# Editing a minibinder against a HicA toxin

A glycine, the one amino acid without a side chain, leaves a patch of bare backbone among the arginines of a helix on our target, a bacterial addiction module toxin of the HicA family. An 82-residue minibinder meets this site with its first two helices.

The target sequence: MSQRLPALNAREVERALAALGFEFHHQEGSHAVYKRAMDGKRIVVAKHGARSIPRGTLRAIIRQTGAPVEEFIANAR

The starting binder: QELTEEDREALEDFRPMAKYGGLTAAEFLETAAIILEVYGGSEATFDALFEALELWARYDKASEETVEEARRVLEELRRKYQ

Predicted structure:
Amino acid sequence: MSQRLPALNAREVERALAALGFEFHHQEGSHAVYKRAMDGKRIVVAKHGARSIPRGTLRAIIRQTGAPVEEFIANAR
Amino acid sequence: QELTEEDREALEDFRPMAKYGGLTAAEFLETAAIILEVYGGSEATFDALFEALELWARYDKASEETVEEARRVLEELRRKYQ
Repeated sequence: MSQRLPALNAREVERALAALGFEFHHQEGSHAVYKRAMDGKRIVVAKHGARSIPRGTLRAIIRQTGAPVEEFIANAR
Repeated sequence: QELTEEDREALEDFRPMAKYGGLTAAEFLETAAIILEVYGGSEATFDALFEALELWARYDKASEETVEEARRVLEELRRKYQ
């Protein structure tokens, strides 16, 4: 299993979240909160403009979705 | 090792996760462990993790017992890095 993550920006992350059943829930300042109705899980995405999401933030988001890393990446692209 | 400015920005992302993300204790601690794995266990990194813990305790509905248990785990991790 690959241990290296590609760089993804907020738009790509949000695309993967949508594919995994997360929908925009509300905005808290510069942070969008997404929620998946099936299990009520929330994911918080900070807006960094067009910049890539920091590596640690991305790993945390993927882990919080429960999705395999490869599935998340495929859905982000 | 000191964090770069970009690393500090990444650590700041944990704050809104702790504040708005509805994290369980397990999810909070997993996120902290990921941050330690990616950025190392410097004093600055642990300061950021404890700040996120306080936000999580304040803004999440976790019980005092649950928060205290998570605090003990994070304190033990800090000792291992010393």

Each candidate edits the best design so far and is compared with it. All structures and binding effects here are computed, and would take experiments to confirm.

## What does L23Q do?

L23Q is predicted to bind far worse. L23, in the loop between the binder's first two helices, rests against target Q64. With glutamine there, no reliable bound arrangement emerges, suggesting that the leucine's nonpolar surface supports the interface or the loop itself.

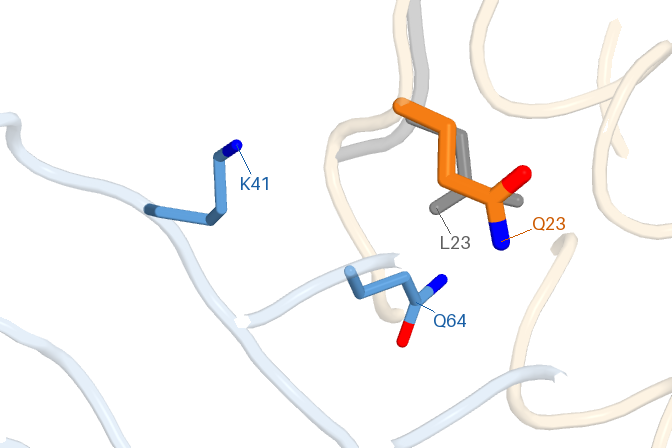
L23Q near target K41 and Q64, with the old side chain in gray, the new one in orange and target residues in blue. The close-ups each come from a single predicted structure, whose polar contacts are dashed; the text goes by what most predictions agree on, which may be fewer bonds.

## How do Y20W, E30H, T31V and I34F fare?

Together they are predicted to be strongly deleterious, and the binder's placement becomes uncertain. Originally, Y20 touches target E28, E30 pairs with target R63, T31 hydrogen-bonds to target Q64, and I34 lies against target R59 and R63. Losing a charge and a hydroxyl while adding bulkier rings offers several possible causes.

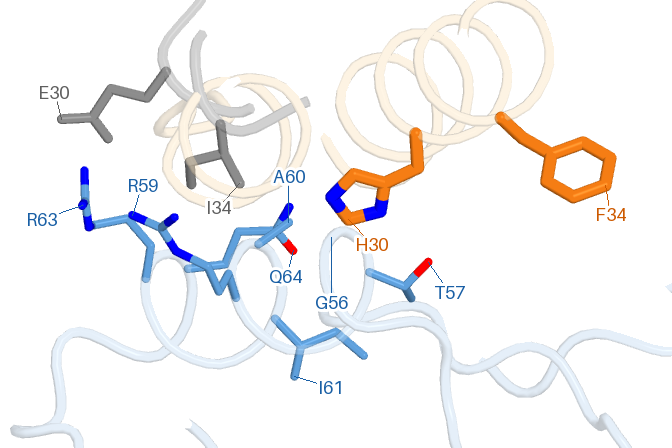
I34F and E30H, overlaid on the earlier pose, near target R59, A60 and R63.

## What about I34A?

This candidate is predicted to bind worse. In the binder's second helix, A34 still touches target R59 and R63 and adds A60, while binder E37 shifts its salt bridge from R59 to R63. A methyl group probably covers the arginines' hydrocarbon stems less well than isoleucine does.

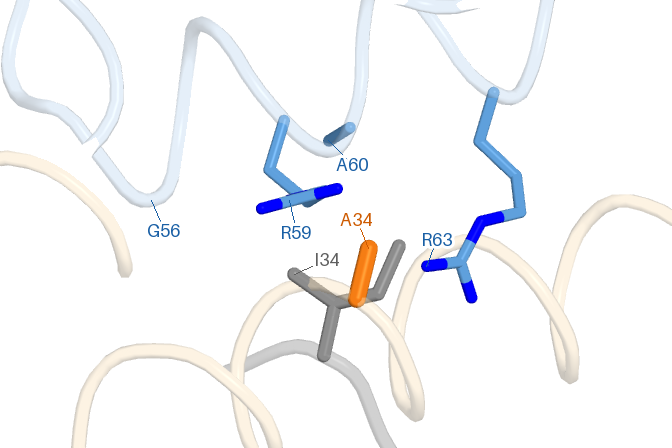
I34A beside target G56, R59, A60 and R63.

## What happens with A10G, E27D, E37Q and Y39Q?

Predicted binding is much worse. Glycine only grazes target P54, where A10 sat snugly. The shorter D27 and uncharged Q37 lose salt bridges to target K41 and R59, respectively, and Q39 loses the tyrosine's hydrogen bond to the backbone of target G56. Any of these losses could contribute.

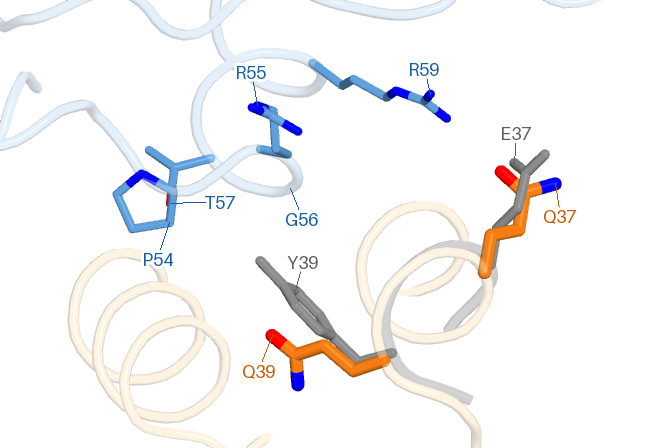
Y39Q and E37Q near target R55, G56 and R59.

## Where do D13L, P16K, M17L and E30D lead?

They lead to far worse predicted binding, with no dependable complex. Three edits alter the binder's first helix, where D13 hydrogen-bonds to target H48 and T57, P16 meets target H31, and M17 nestles against target T57, A60 and I61. Leucine cannot make the aspartate's hydrogen bonds, though that is only one possible cause.

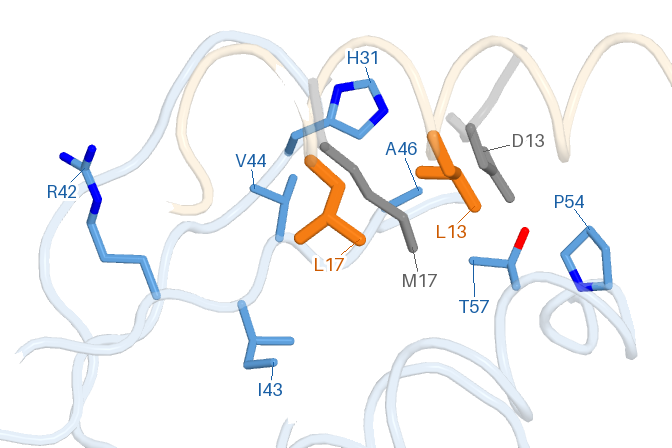
D13L and M17L near target H31, V44 and T57.

## What comes of Y20L, L23M, E27I and E37Q?

The set is predicted to be highly deleterious. It removes the acids that pair with target K41 and R59 and reshapes the side chains touching target E28 and Q64. Lost charge pairing may matter, but the modelled complex is too uncertain to show new contacts.

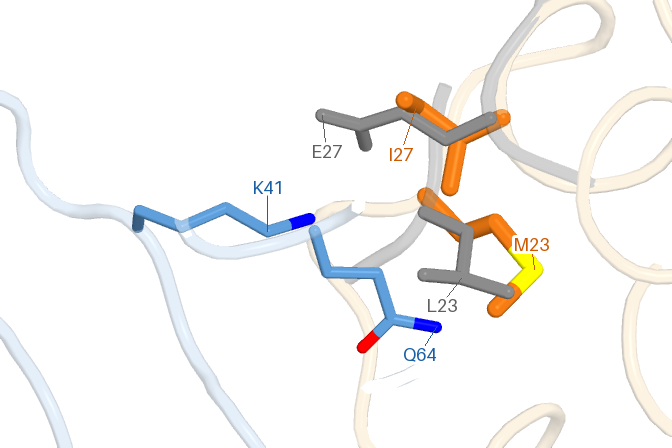
E27I and L23M, placed on the earlier pose, with target K41 and Q64.

## How about D13E, L23D, E27L and Y39W?

This combination is also predicted to bind far worse, and finds no convincing position. It lengthens the acid facing target H48 and T57, puts a charge in place of the loop leucine, removes the partner of target K41, and discards the tyrosine that bonds to target G56. Their effects cannot be separated.

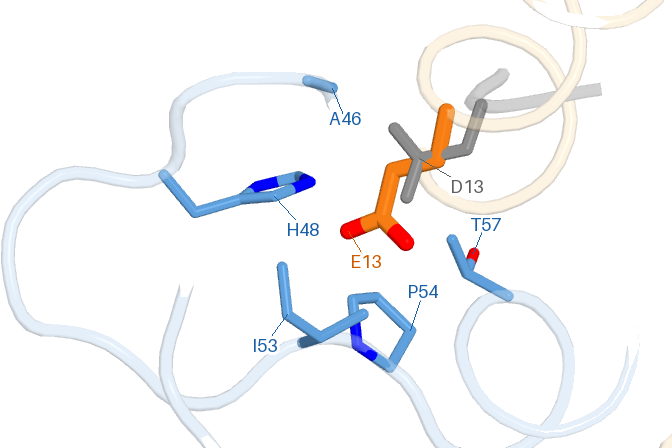
D13E, superimposed on the earlier pose, near target H48, P54 and T57.

## What do E9A, E30D, V38E and A44E change?

The candidate is predicted to bind better, and all four edits are carried forward. Binder V38 lay against target G56 and R59, whereas E38 forms salt bridges with both R55 and R59. An acid between two positive charges is a plausible source of the gain, although it is not tested alone here.

Elsewhere in the binder, D30 keeps the salt bridge to target R63, A9 only brushes the target, and E44 has no stable contact. T31 loses its hydrogen bond to target Q64.

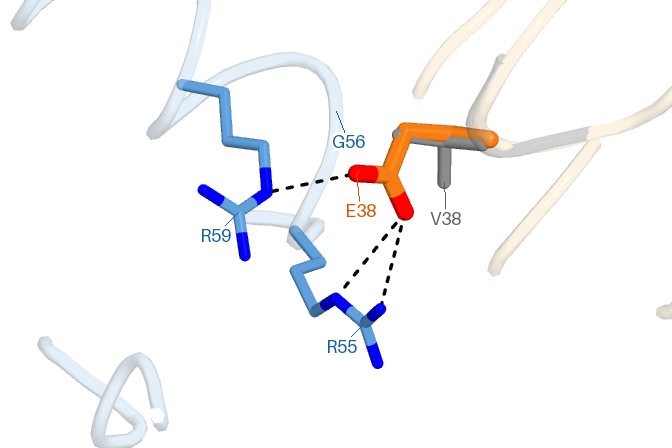
V38E with target R55, G56 and R59.

## Does G22A make a difference?

G22A is predicted to be neutral and is not kept. Glycine and alanine both just skim target R42, so this binder loop seems to have room for a methyl group but little use for one.

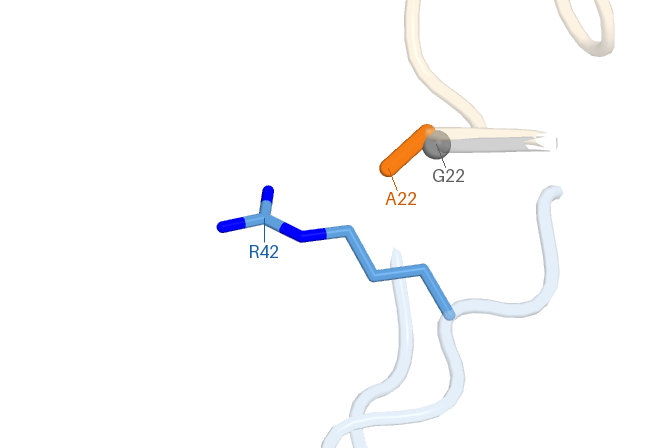
G22A beside target R42.

## What is the effect of K80E?

Predicted binding stays about the same, so K80 remains. Neither side chain makes a lasting target contact from the binder's fourth helix, which probably explains why reversing the charge matters so little.

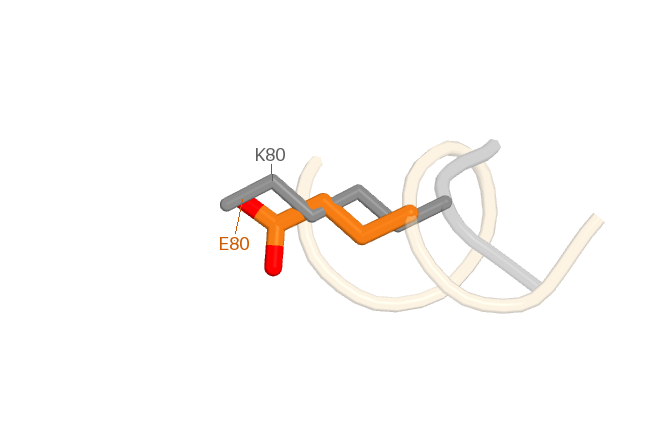
K80E, with no target residue close enough to draw.

## How does L49F fare?

L49F is predicted to be deleterious. Neither residue engages the target from the binder's third helix, and the contacts do not explain the decline. The larger ring might disturb the binder's own packing.

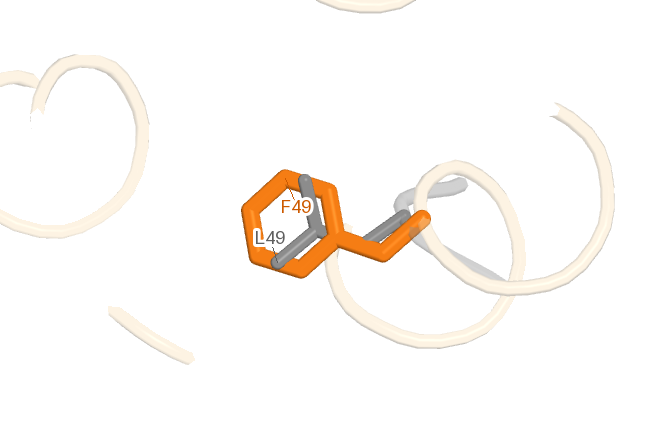
L49F, with no target residue near enough to appear.

## What follows from A10V, D13A, Y20W and Y39L?

The result is predicted to bind much worse. V10 and W20 retain contact with target P54 and E28, respectively, but A13 cannot hydrogen-bond to target T57 and L39 lets go of target G56. Binder E38 also loses its salt bridge to target R55. Nonpolar contact seems a poor substitute for these polar links.

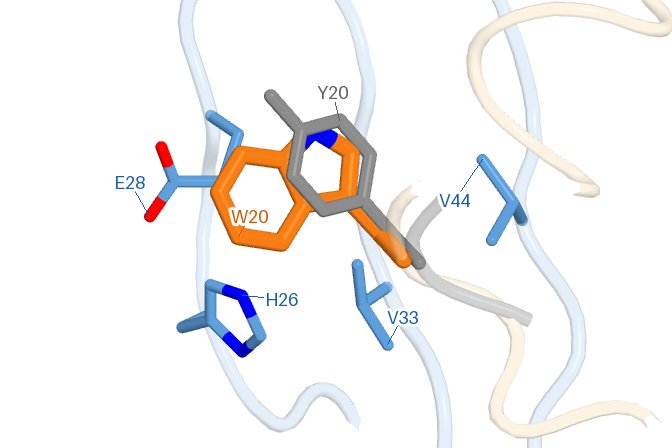
Y20W among target H26, E28, V33 and V44.

## What about P16I, G21Y, D30E and I34W?

These edits are predicted to be strongly deleterious, leaving no trustworthy bound structure. All four enlarge binder residues: P16 by target H31 and V44, G21 by target R42, and D30 and I34 by target R63. Crowding is a reasonable guess.

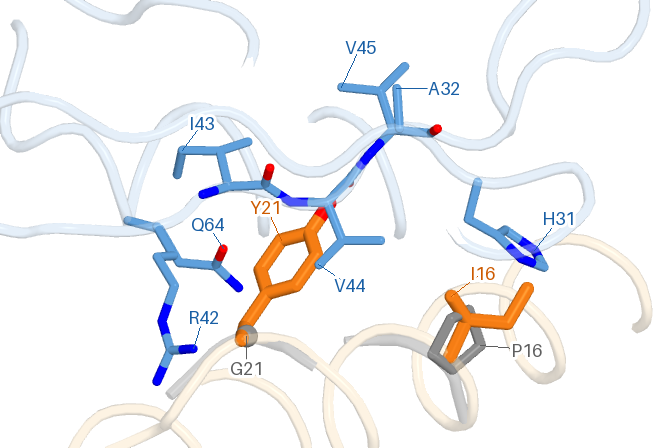
G21Y and P16I, overlaid on the earlier pose, near target H31, R42 and V44.

## How do P16A, G22P, D30S and I34V turn out?

Together they are predicted to bind worse. A16 keeps target H31 but loses V44, P22 only grazes the target, and V34 still meets target R59 and R63. S30 gives up the salt bridge to R63, a plausible cost, though proline could also strain the binder's loop.

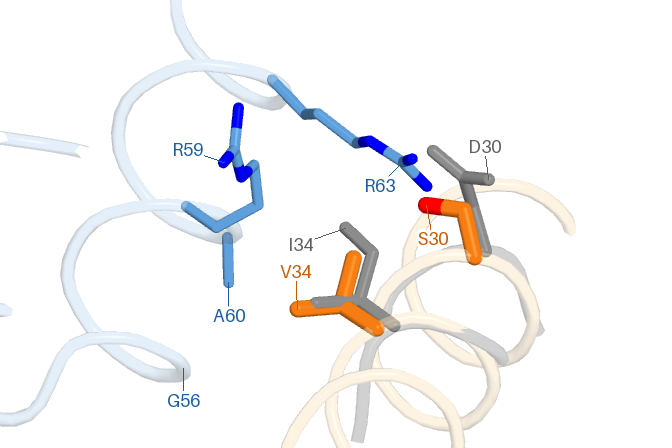
I34V and D30S with target G56, R59, A60 and R63.

## What happens with E6I, A10F, Y20N and E27Q?

Far worse binding is predicted, and the binder cannot be placed reliably. Its E6 and A10 both sat against target P54, where phenylalanine may not fit. The other edits remove the ring beside target E28 and the charge facing target K41.

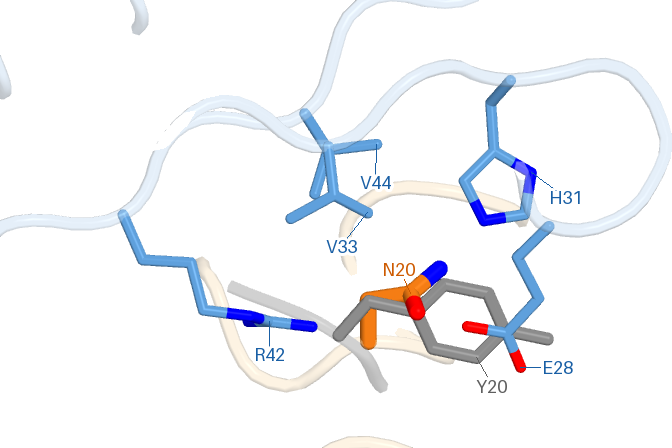
Y20N near target E28, H31 and V33.

## What does E38T do?

E38T is predicted to bind worse. Threonine touches target G56 and hydrogen-bonds to target R59, but the salt bridges to R55 and R59 are gone. This single edit supports the idea that a long, negatively charged side chain suits the arginine pair.

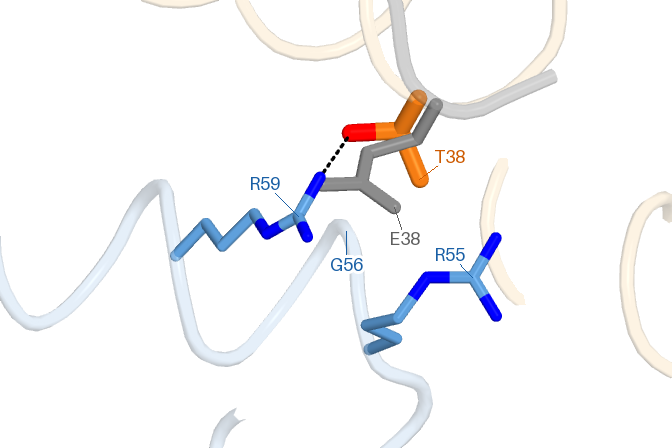
E38T beside target R55, G56 and R59.

## Where do A9F, E27G, D30Y and E38Q lead?

The group is predicted to be severely deleterious, with no settled binding position. It adds bulk near target P54 and strips away the acids paired with target K41, R63, R55 and R59, probably weakening attraction to this positively charged surface.

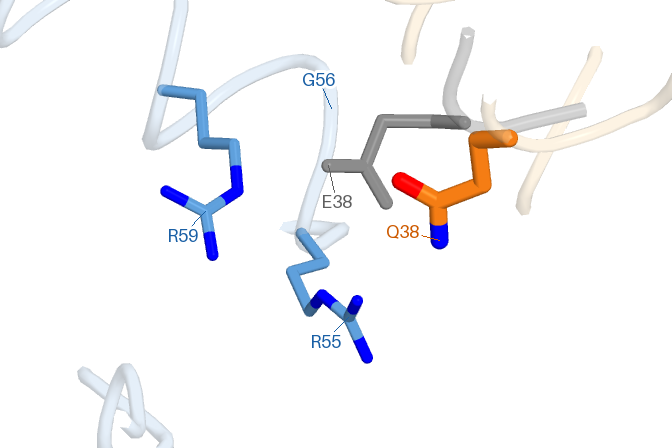
E38Q, placed on the earlier pose, with target R55, G56 and R59.

## Does A10T make a difference?

A10T is predicted to bind far worse. Alanine fits against target P54, while threonine meets target G56 instead. Binder M17 also loses its packing against target T57, and binder E38 against target R59. The branched side chain appears to nudge the interface out of register.

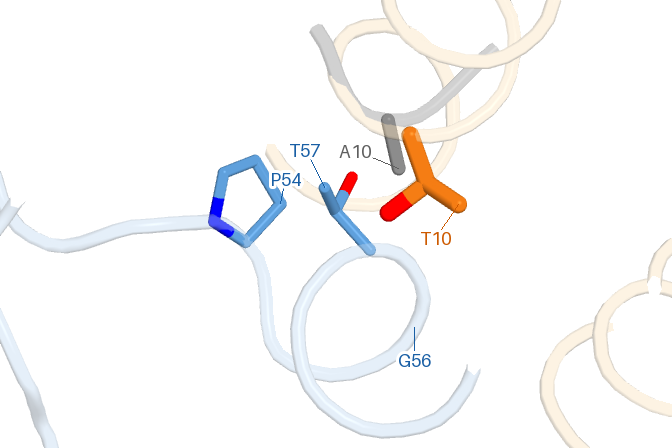
A10T near target P54, G56 and T57.

## How does P16A fare alone?

P16A is predicted to be beneficial and is kept. Alanine still touches target H31, though no longer V44. Binder D13 gains a hydrogen bond to H31, and binder T31 settles against target A60. Proline lacks the backbone NH that helices use for hydrogen bonding, so replacing it may let the first helix sit better. The same edit appeared earlier in a losing group, showing how companions can mask a useful change.

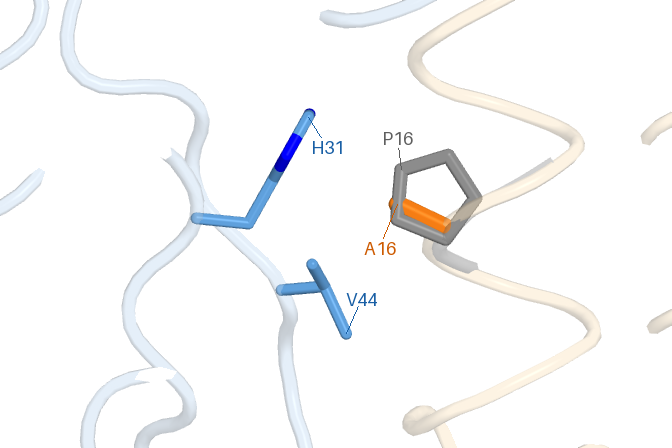
P16A beside target H31 and V44.

## What does this target want from a binder?

The best design overall carries E9A, P16A, E30D, V38E and A44E. It is predicted to bind far better than the start, with a confidently modelled interface.

Its sequence: QELTEEDRAALEDFRAMAKYGGLTAAEFLDTAAIILEEYGGSEETFDALFEALELWARYDKASEETVEEARRVLEELRRKYQ

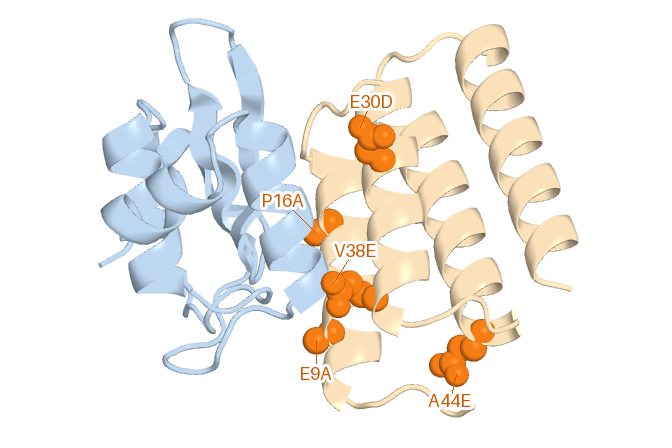
The final complex, with the target in pale blue, the binder in pale orange and side chains that differ from the start as orange spheres.

The predictions favor acids facing the target's positive charges: binder E27 at K41, E37 at R59, and E38 between R55 and R59. On the same binder helix, they prefer isoleucine to alanine at position 34, against target G56, R59 and A60. Binder Y39 hydrogen-bonds to the bare backbone of G56 and binder T31 to target Q64, though neither is edited alone.

Along the binder's first helix, the favored pattern is a small A10 against target P54, a hydrogen-bonding D13 at target H31 and T57, and a helix-friendly A16. Binder M17 supplies nonpolar packing against target T57 and A60, and binder Y20 rests its ring on target E28.

The predictions argue against threonine at binder position 10, glutamine in place of L23, phenylalanine at position 49, and changes that remove several salt bridges or hydrogen bonds at once.